A phenylalanine on one of the target's helices lies at the heart of this binding site, where four side chains of the starting binder gather around it. The target is an ACB domain-containing protein from Bacteroidota, possibly just one domain of it, and the binder is a 67-residue minibinder. All structures and outcomes here are predictions from a structural model, plausible but unconfirmed by measurement.

Target sequence: MTGFFFNFAINNHPEPMEKEVLEKEFWKHVEIGNQMPTQTADNMLIAYGFFKQATEGDNIHPRPNESSNVIQTFKHNSWSRLEGMPKETAMKKYIAHIQKMIEESIEEGRM

Starting binder: SKLTDFSPENLASDRIIRFFLREGREEVAELRRRGQTQAQVNKFRKQHDKFIGQLRDALARKRARAQ

Folding the sequences together gives this model.
Amino acid sequence: MTGFFFNFAINNHPEPMEKEVLEKEFWKHVEIGNQMPTQTADNMLIAYGFFKQATEGDNIHPRPNESSNVIQTFKHNSWSRLEGMPKETAMKKYIAHIQKMIEESIEEGRM
Amino acid sequence: SKLTDFSPENLASDRIIRFFLREGREEVAELRRRGQTQAQVNKFRKQHDKFIGQLRDALARKRARAQ
Repeated sequence: MTGFFFNFAINNHPEPMEKEVLEKEFWKHVEIGNQMPTQTADNMLIAYGFFKQATEGDNIHPRPNESSNVIQTFKHNSWSRLEGMPKETAMKKYIAHIQKMIEESIEEGRM
Repeated sequence: SKLTDFSPENLASDRIIRFFLREGREEVAELRRRGQTQAQVNKFRKQHDKFIGQLRDALARKRARAQ
């Protein structure tokens, strides 16, 4: 039993530092995204979906049936398509998506 | 923030209108797969037509201002 208790105490927290760094990088990119110029609608919906999956996990909300604005349906769908994606994976994909949009802007001479 | 601004004035372009026309067709197909009634499908189509019209109106205004 001695080795059981010792190993239990040692192995509990190898992950918090990496997770904390990822979360900081995610929120930094959220701020970058908030300041970006208008993007294509598909890129905007992709970013919205990754953001919601990263912050809230799987979409548990009912489909919008009574909205007068269909964009709420498309936002709902963009999030629901990510069902099962871990929050940390969604953070990484959000970061990569923002970086891709920045790279596209640079290549188009918008720097 | 324009990345999160889904208003017709921010969204209006020919490319974005074409994208949402495709998304609307895909949503109608999904509603039918889910067994929604014809009335529910028609309600979505009416709302979608209104949204597309708002985008087209906003695009026309943008073009008039650029003149």

That phenylalanine, Phe74, belongs to a nonpolar target surface that includes Ala41, Met44, Leu45, Val70 and Ile71, with the charged Arg63 and Glu66 in a nearby loop. The binder meets this site with an N-terminal loop and two helices.

## Variant 1: position 47

There is reason to expect that glutamate in place of Gln47 makes binding neither stronger nor weaker. The glutamine, in the binder's second helix, only grazes the target's Ser67, Ser68 and Val70, and glutamate brushes Glu66 and Val70 just as lightly. The starting design is kept.

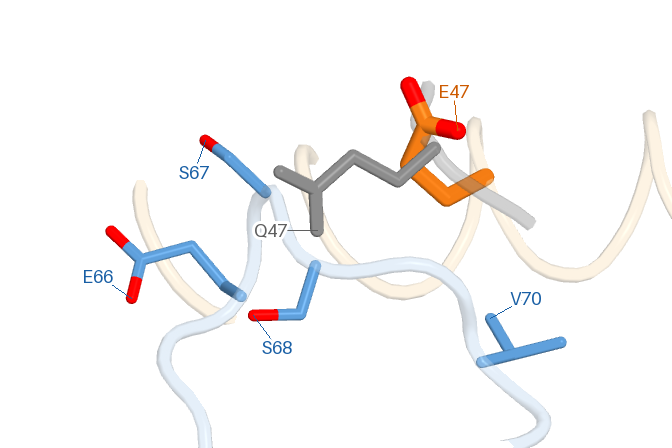
Glutamate (orange) in place of Gln47 (gray), with target residues Glu66, Ser67, Ser68 and Val70 in blue. These views use one predicted model apiece and draw its polar contacts as dashes; only those that persist from model to model count as bonds in the text.

## Variant 2: position 4

The variant with isoleucine in place of Thr4 is expected to bind about as well as the starting design. Threonine, in the N-terminal loop, hardly reaches the target's Met44, whereas isoleucine rests against its Tyr48. The binder's Arg15 meanwhile loses contact with target Thr40, which may offset any benefit. The edit is dropped.

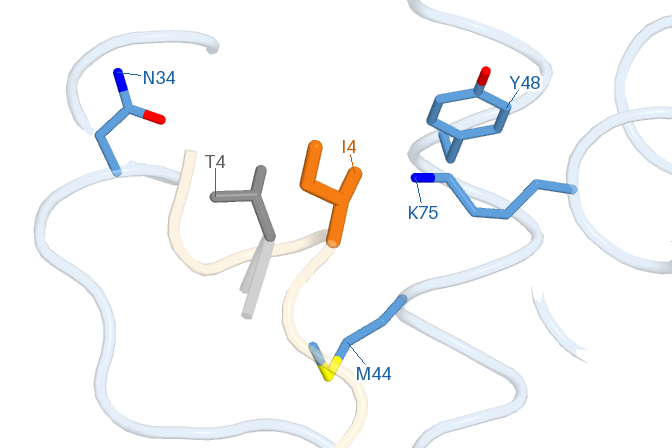
Isoleucine in place of Thr4, with target residues Asn34, Met44, Tyr48 and Lys75.

## Variant 3: position 16

With tryptophan in place of Ile16, the binder is predicted to underperform the best design so far. Isoleucine, in the first helix, sits against the target's Ala41. Tryptophan also reaches Gln39 and Thr40, but the binder's Arg15 comes away from Thr40. The bulky ring may crowd this corner despite touching more of it, and isoleucine stays.

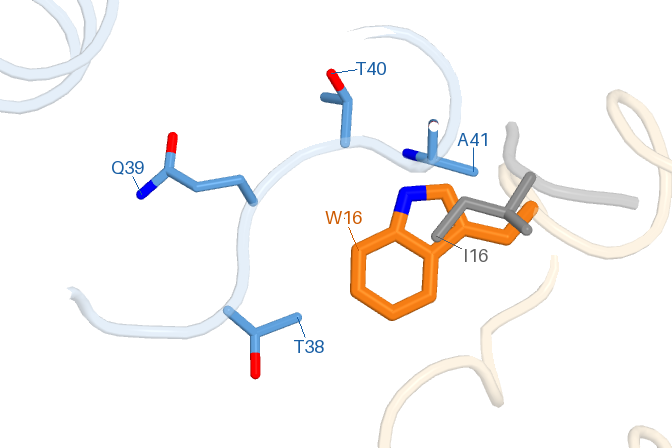
Tryptophan in place of Ile16, beside target residues Thr38, Gln39, Thr40 and Ala41.

## Variant 4: position 6

For tyrosine in place of Phe6, the predicted verdict is neutral. Either ring in this loop position lies against the target's Met44, Leu45, Ile71 and Lys75. Tyrosine adds a hydrogen bond to the Met44 backbone, and the binder's Gln47 gains contact with target Ser68. The new bond may only repay the cost of taking a hydroxyl out of water. Phenylalanine is retained.

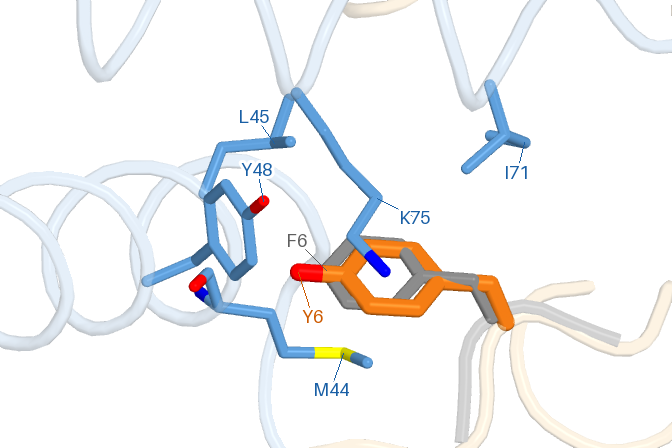
Tyrosine in place of Phe6, among target residues Met44, Leu45, Ile71 and Lys75.

## Variant 5: position 23

There is reason to expect that leucine in place of Glu23 makes binding stronger. Both side chains reach from the first helix to the target's Phe74, so the difference probably lies in the chemistry of that contact. Leucine offers the ring a nonpolar partner, with no charge to keep hydrated. This variant becomes the best design so far.

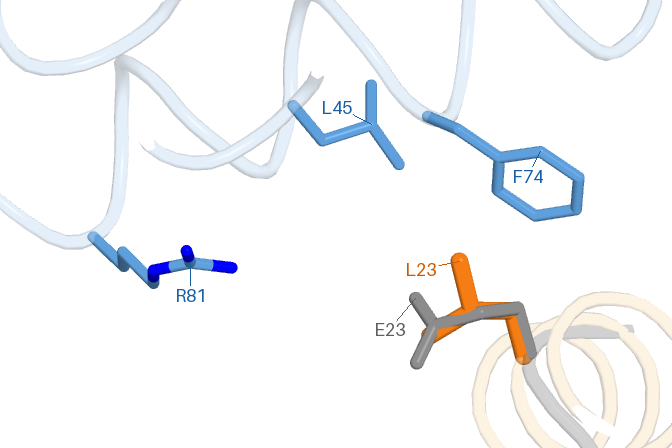
Leucine in place of Glu23, with target residues Leu45, Phe74 and Arg81.

## Variant 6: position 51

The variant with isoleucine in place of Phe51 is predicted to bind less avidly than the best design so far. From the second helix, phenylalanine spans the target's Val70 and Ile71. Isoleucine reaches only Ile71, and the binder's Phe44 loses touch with target Phe74. The smaller, branched side chain seems unable to cover this patch, so Phe51 stays.

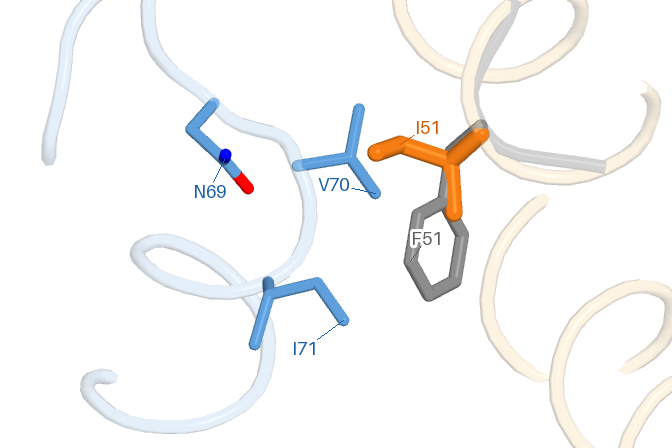
Isoleucine in place of Phe51, near target residues Asn69, Val70 and Ile71.

## Variant 7: position 20

With arginine in place of Phe20, the binder is expected to fall far short of the best design so far. This first-helix ring nestles among the target's Ala41, Ile71 and Phe74. The variant cannot be placed reliably on the target, so arginine's contacts are unknown. A charge in such nonpolar surroundings plausibly disrupts the interface, and the edit is discarded.

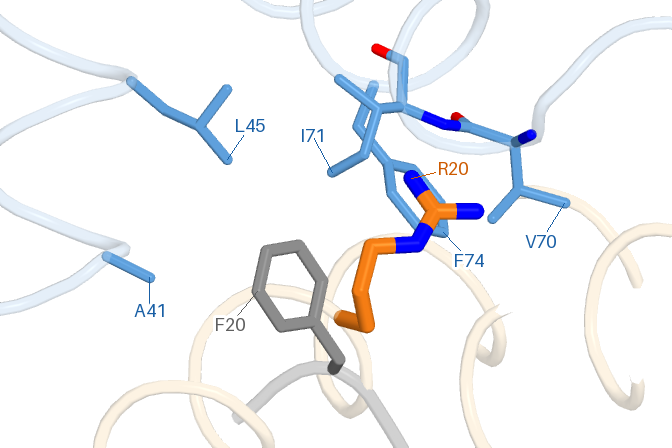
Arginine in place of Phe20, laid onto the earlier design's pose, with target residues Ala41, Leu45, Val70, Ile71 and Phe74.

## Variant 8: position 36

For lysine in place of Gln36, the predicted verdict is a gain. Glutamine, in the loop between the binder's helices, has no lasting target contact. Lysine lies against the target's Glu66 and forms a salt bridge with it. The binder's Leu31 and Phe44 also close in on Glu66, with Phe44 adding a hydrogen bond between the backbones. The charge pair may help settle this target loop against the binder. Lys36 is carried forward with Leu23.

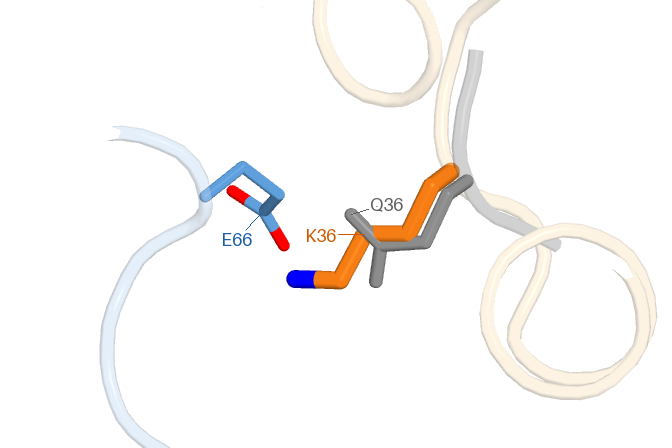
Lysine in place of Gln36, with the target's Glu66.

## Variant 9: position 3

Methionine in place of Leu3 can be expected to leave binding much as it is. Leucine, in the N-terminal loop, touches the target's Gly33, Gln39, Met44, Ala47 and Met101. Methionine keeps Gly33, Met44 and Met101, while the binder's Leu11 slips off Met44. The remaining nonpolar contact apparently suffices, but with nothing gained, leucine stays.

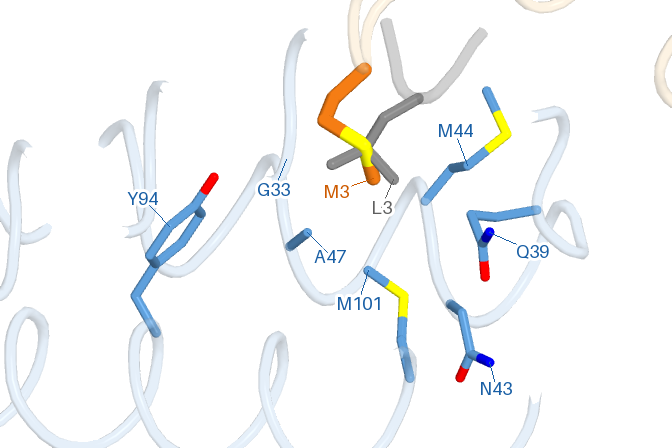
Methionine in place of Leu3, among target residues Gly33, Gln39, Met44, Ala47 and Met101.

## Variant 10: position 27

The variant with asparagine in place of Glu27 is expected to bind far less avidly than the best design so far. This first-helix glutamate forms a salt bridge with the target's Arg63, rests on Thr73 and hydrogen-bonds to Asn77. Asparagine, shorter and uncharged, keeps only the bond to Asn77, and the binder's Ile16 loses contact with target Thr40. The missing charge pair is the likeliest cause. Glu27 is retained.

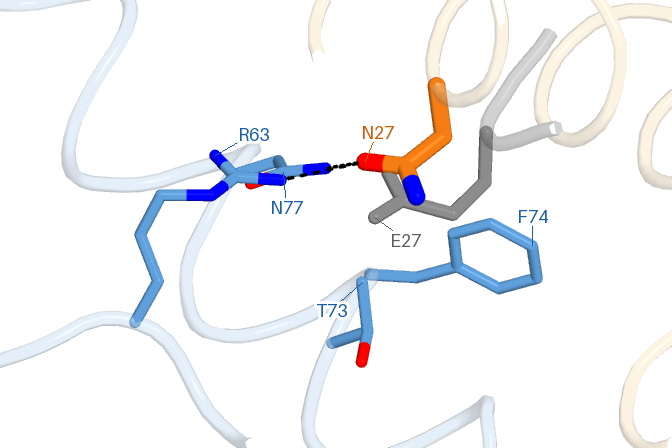
Asparagine in place of Glu27, with target residues Arg63, Thr73, Phe74 and Asn77.

## Variant 11: position 6

With leucine in place of Phe6, the binder is predicted to trail the best design so far. Leucine holds on to the target's Met44 and Ile71 but gives up Leu45 and Lys75, and the hydrogen bond from binder Asn10 to target Thr38 disappears. Since tyrosine is tolerated here, the breadth of an aromatic ring seems to matter. The edit is dropped.

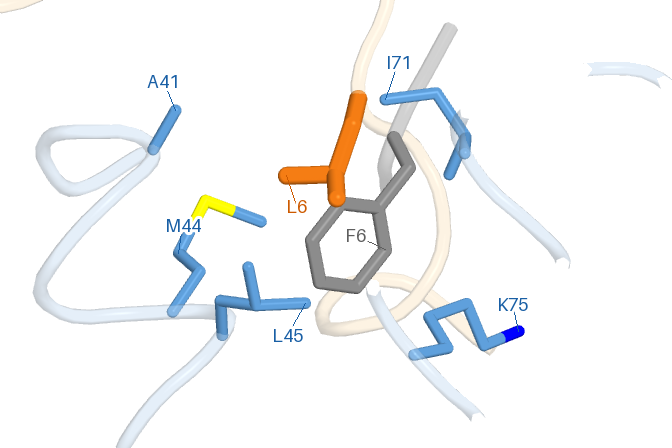
Leucine in place of Phe6, with target residues Met44, Leu45, Ile71 and Lys75.

## Variant 12: position 16

For asparagine in place of Ile16, the predicted verdict is a large gain. In the current design, isoleucine leans on the target's Thr40 and Ala41. Asparagine keeps the contact with Ala41 and hydrogen-bonds to its backbone. Taken with the tryptophan result, this suggests that the spot rewards a compact side chain able to satisfy a backbone polar group. Asn16 joins Leu23 and Lys36 in the best design so far.

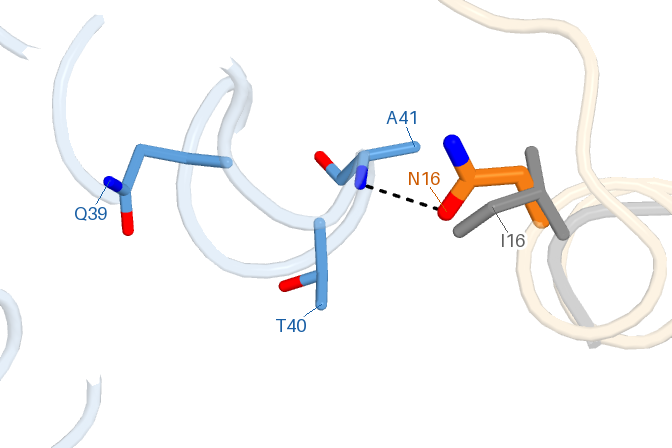
Asparagine in place of Ile16, beside target residues Gln39, Thr40 and Ala41.

## Variant 13: position 2

There is reason to expect that alanine in place of Lys2 neither helps nor harms binding. Lysine, near the binder's N-terminus, lies along the target's Pro37 and Thr38, while alanine touches only Pro37. The long chain and its charge therefore seem to contribute little. The edit is not kept.

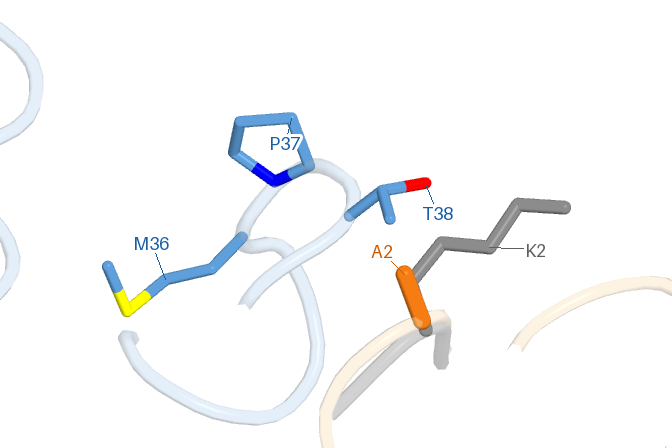
Alanine in place of Lys2, near target residues Met36, Pro37 and Thr38.

## Variant 14: position 6

The variant with tryptophan in place of Phe6 is predicted to bind about as well as the best design so far. The larger ring meets the same target residues, Met44, Leu45, Ile71 and Lys75. All three aromatics cover this patch where leucine does not, which supports a preference for a ring, with no reward for extra size. Phe6 stays.

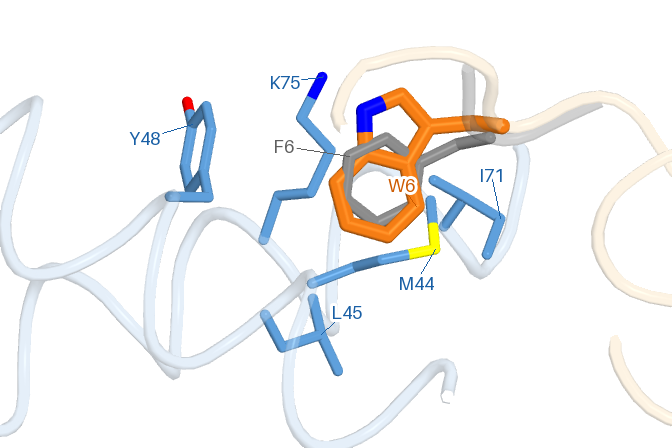
Tryptophan in place of Phe6, among target residues Met44, Leu45, Tyr48, Ile71 and Lys75.

## Variant 15: position 47

With serine in place of Gln47, the binder is expected to track the best design so far closely. Glutamine by now rests against the target's Ser67. The new serine hydrogen-bonds to that residue's backbone, and the binder's His48 gains contact with target Val70. This bond may simply replace one to water, and the edit is set aside.

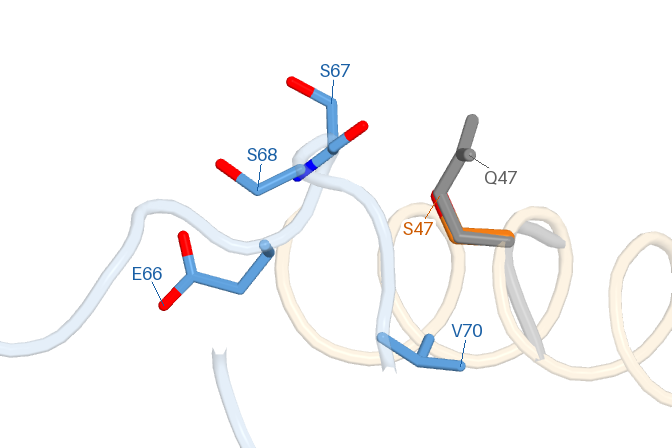
Serine in place of Gln47, with target residues Glu66, Ser67, Ser68 and Val70.

## Variant 16: position 23

For glutamate in place of Leu23, which restores the starting residue, the predicted verdict is neutral. Both side chains again touch the target's Phe74, and the contacts do not explain why leucine's earlier advantage fades. It may matter less once the binder has Asn16 and Lys36. Leucine is kept.

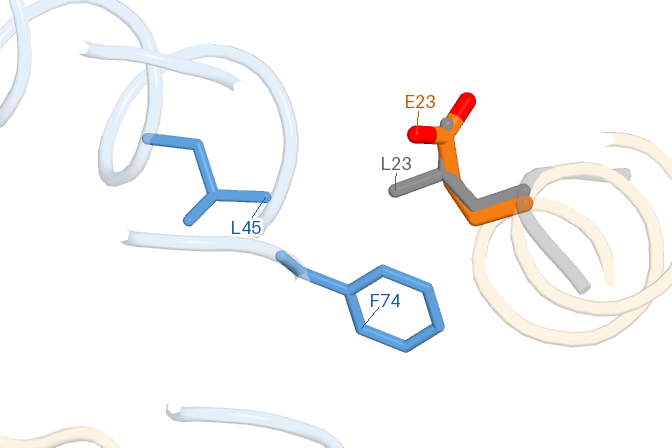
Glutamate in place of Leu23, with target residues Leu45 and Phe74.

## Variant 17: position 47

Tyrosine in place of Gln47 can be expected to make binding neither stronger nor weaker. Glutamine touches the target's Ser67, and tyrosine extends to Ser68 as well. Target Glu66 changes partners, losing the binder's Leu31 and Lys36 but forming a salt bridge with its Lys43. One charge pair may stand in for the other. Gln47 stays.

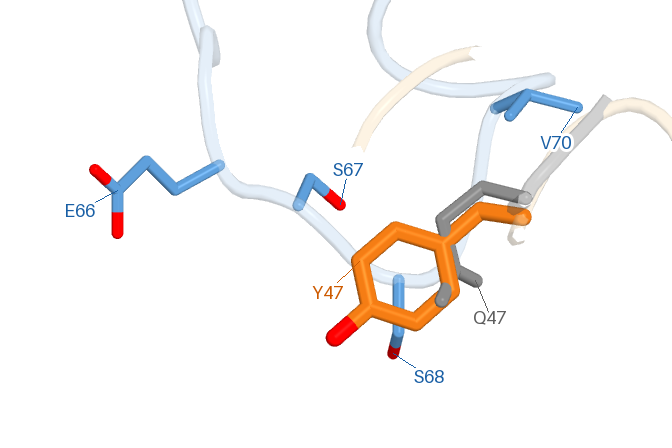
Tyrosine in place of Gln47, with target residues Glu66, Ser67, Ser68 and Val70.

## The final design

The best design overall has asparagine in place of Ile16, leucine in place of Glu23 and lysine in place of Gln36. It is predicted to bind far better than the start, and its interface is modelled with confidence.

Final binder: SKLTDFSPENLASDRNIRFFLRLGREEVAELRRRGKTQAQVNKFRKQHDKFIGQLRDALARKRARAQ

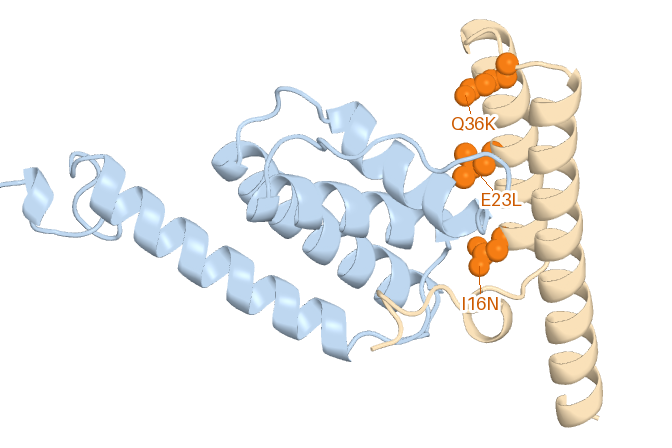
The whole final complex, with the target pale blue, the binder pale orange and the side chains that differ from the start as orange spheres.

## What this target wants

The predictions favor aromatic cover for the target's nonpolar surface. The binder's Phe20 sits among target Ala41, Ile71 and Phe74, and its Phe51 spans target Val70 and Ile71. At binder position 6, phenylalanine, tyrosine and tryptophan serve about equally. Leucine at position 23 suits the target's Phe74, although its advantage appears to depend on the rest of the design.

Around that core, the predictions favor well-matched polar partners: glutamate at binder position 27 for the target's Arg63 and Asn77, lysine at 36 for its Glu66, and asparagine at 16 for the backbone of its Ala41. Binder positions 2, 3, 4 and 47 tolerate the edits tried without improving, so an added contact alone is a poor guide to predicted affinity.

The edits to avoid are a bulky ring at position 16 and smaller aliphatic side chains at 6 or 51. The largest predicted losses come from putting a charged arginine at position 20 and from giving up the reach and negative charge of the binder's Glu27.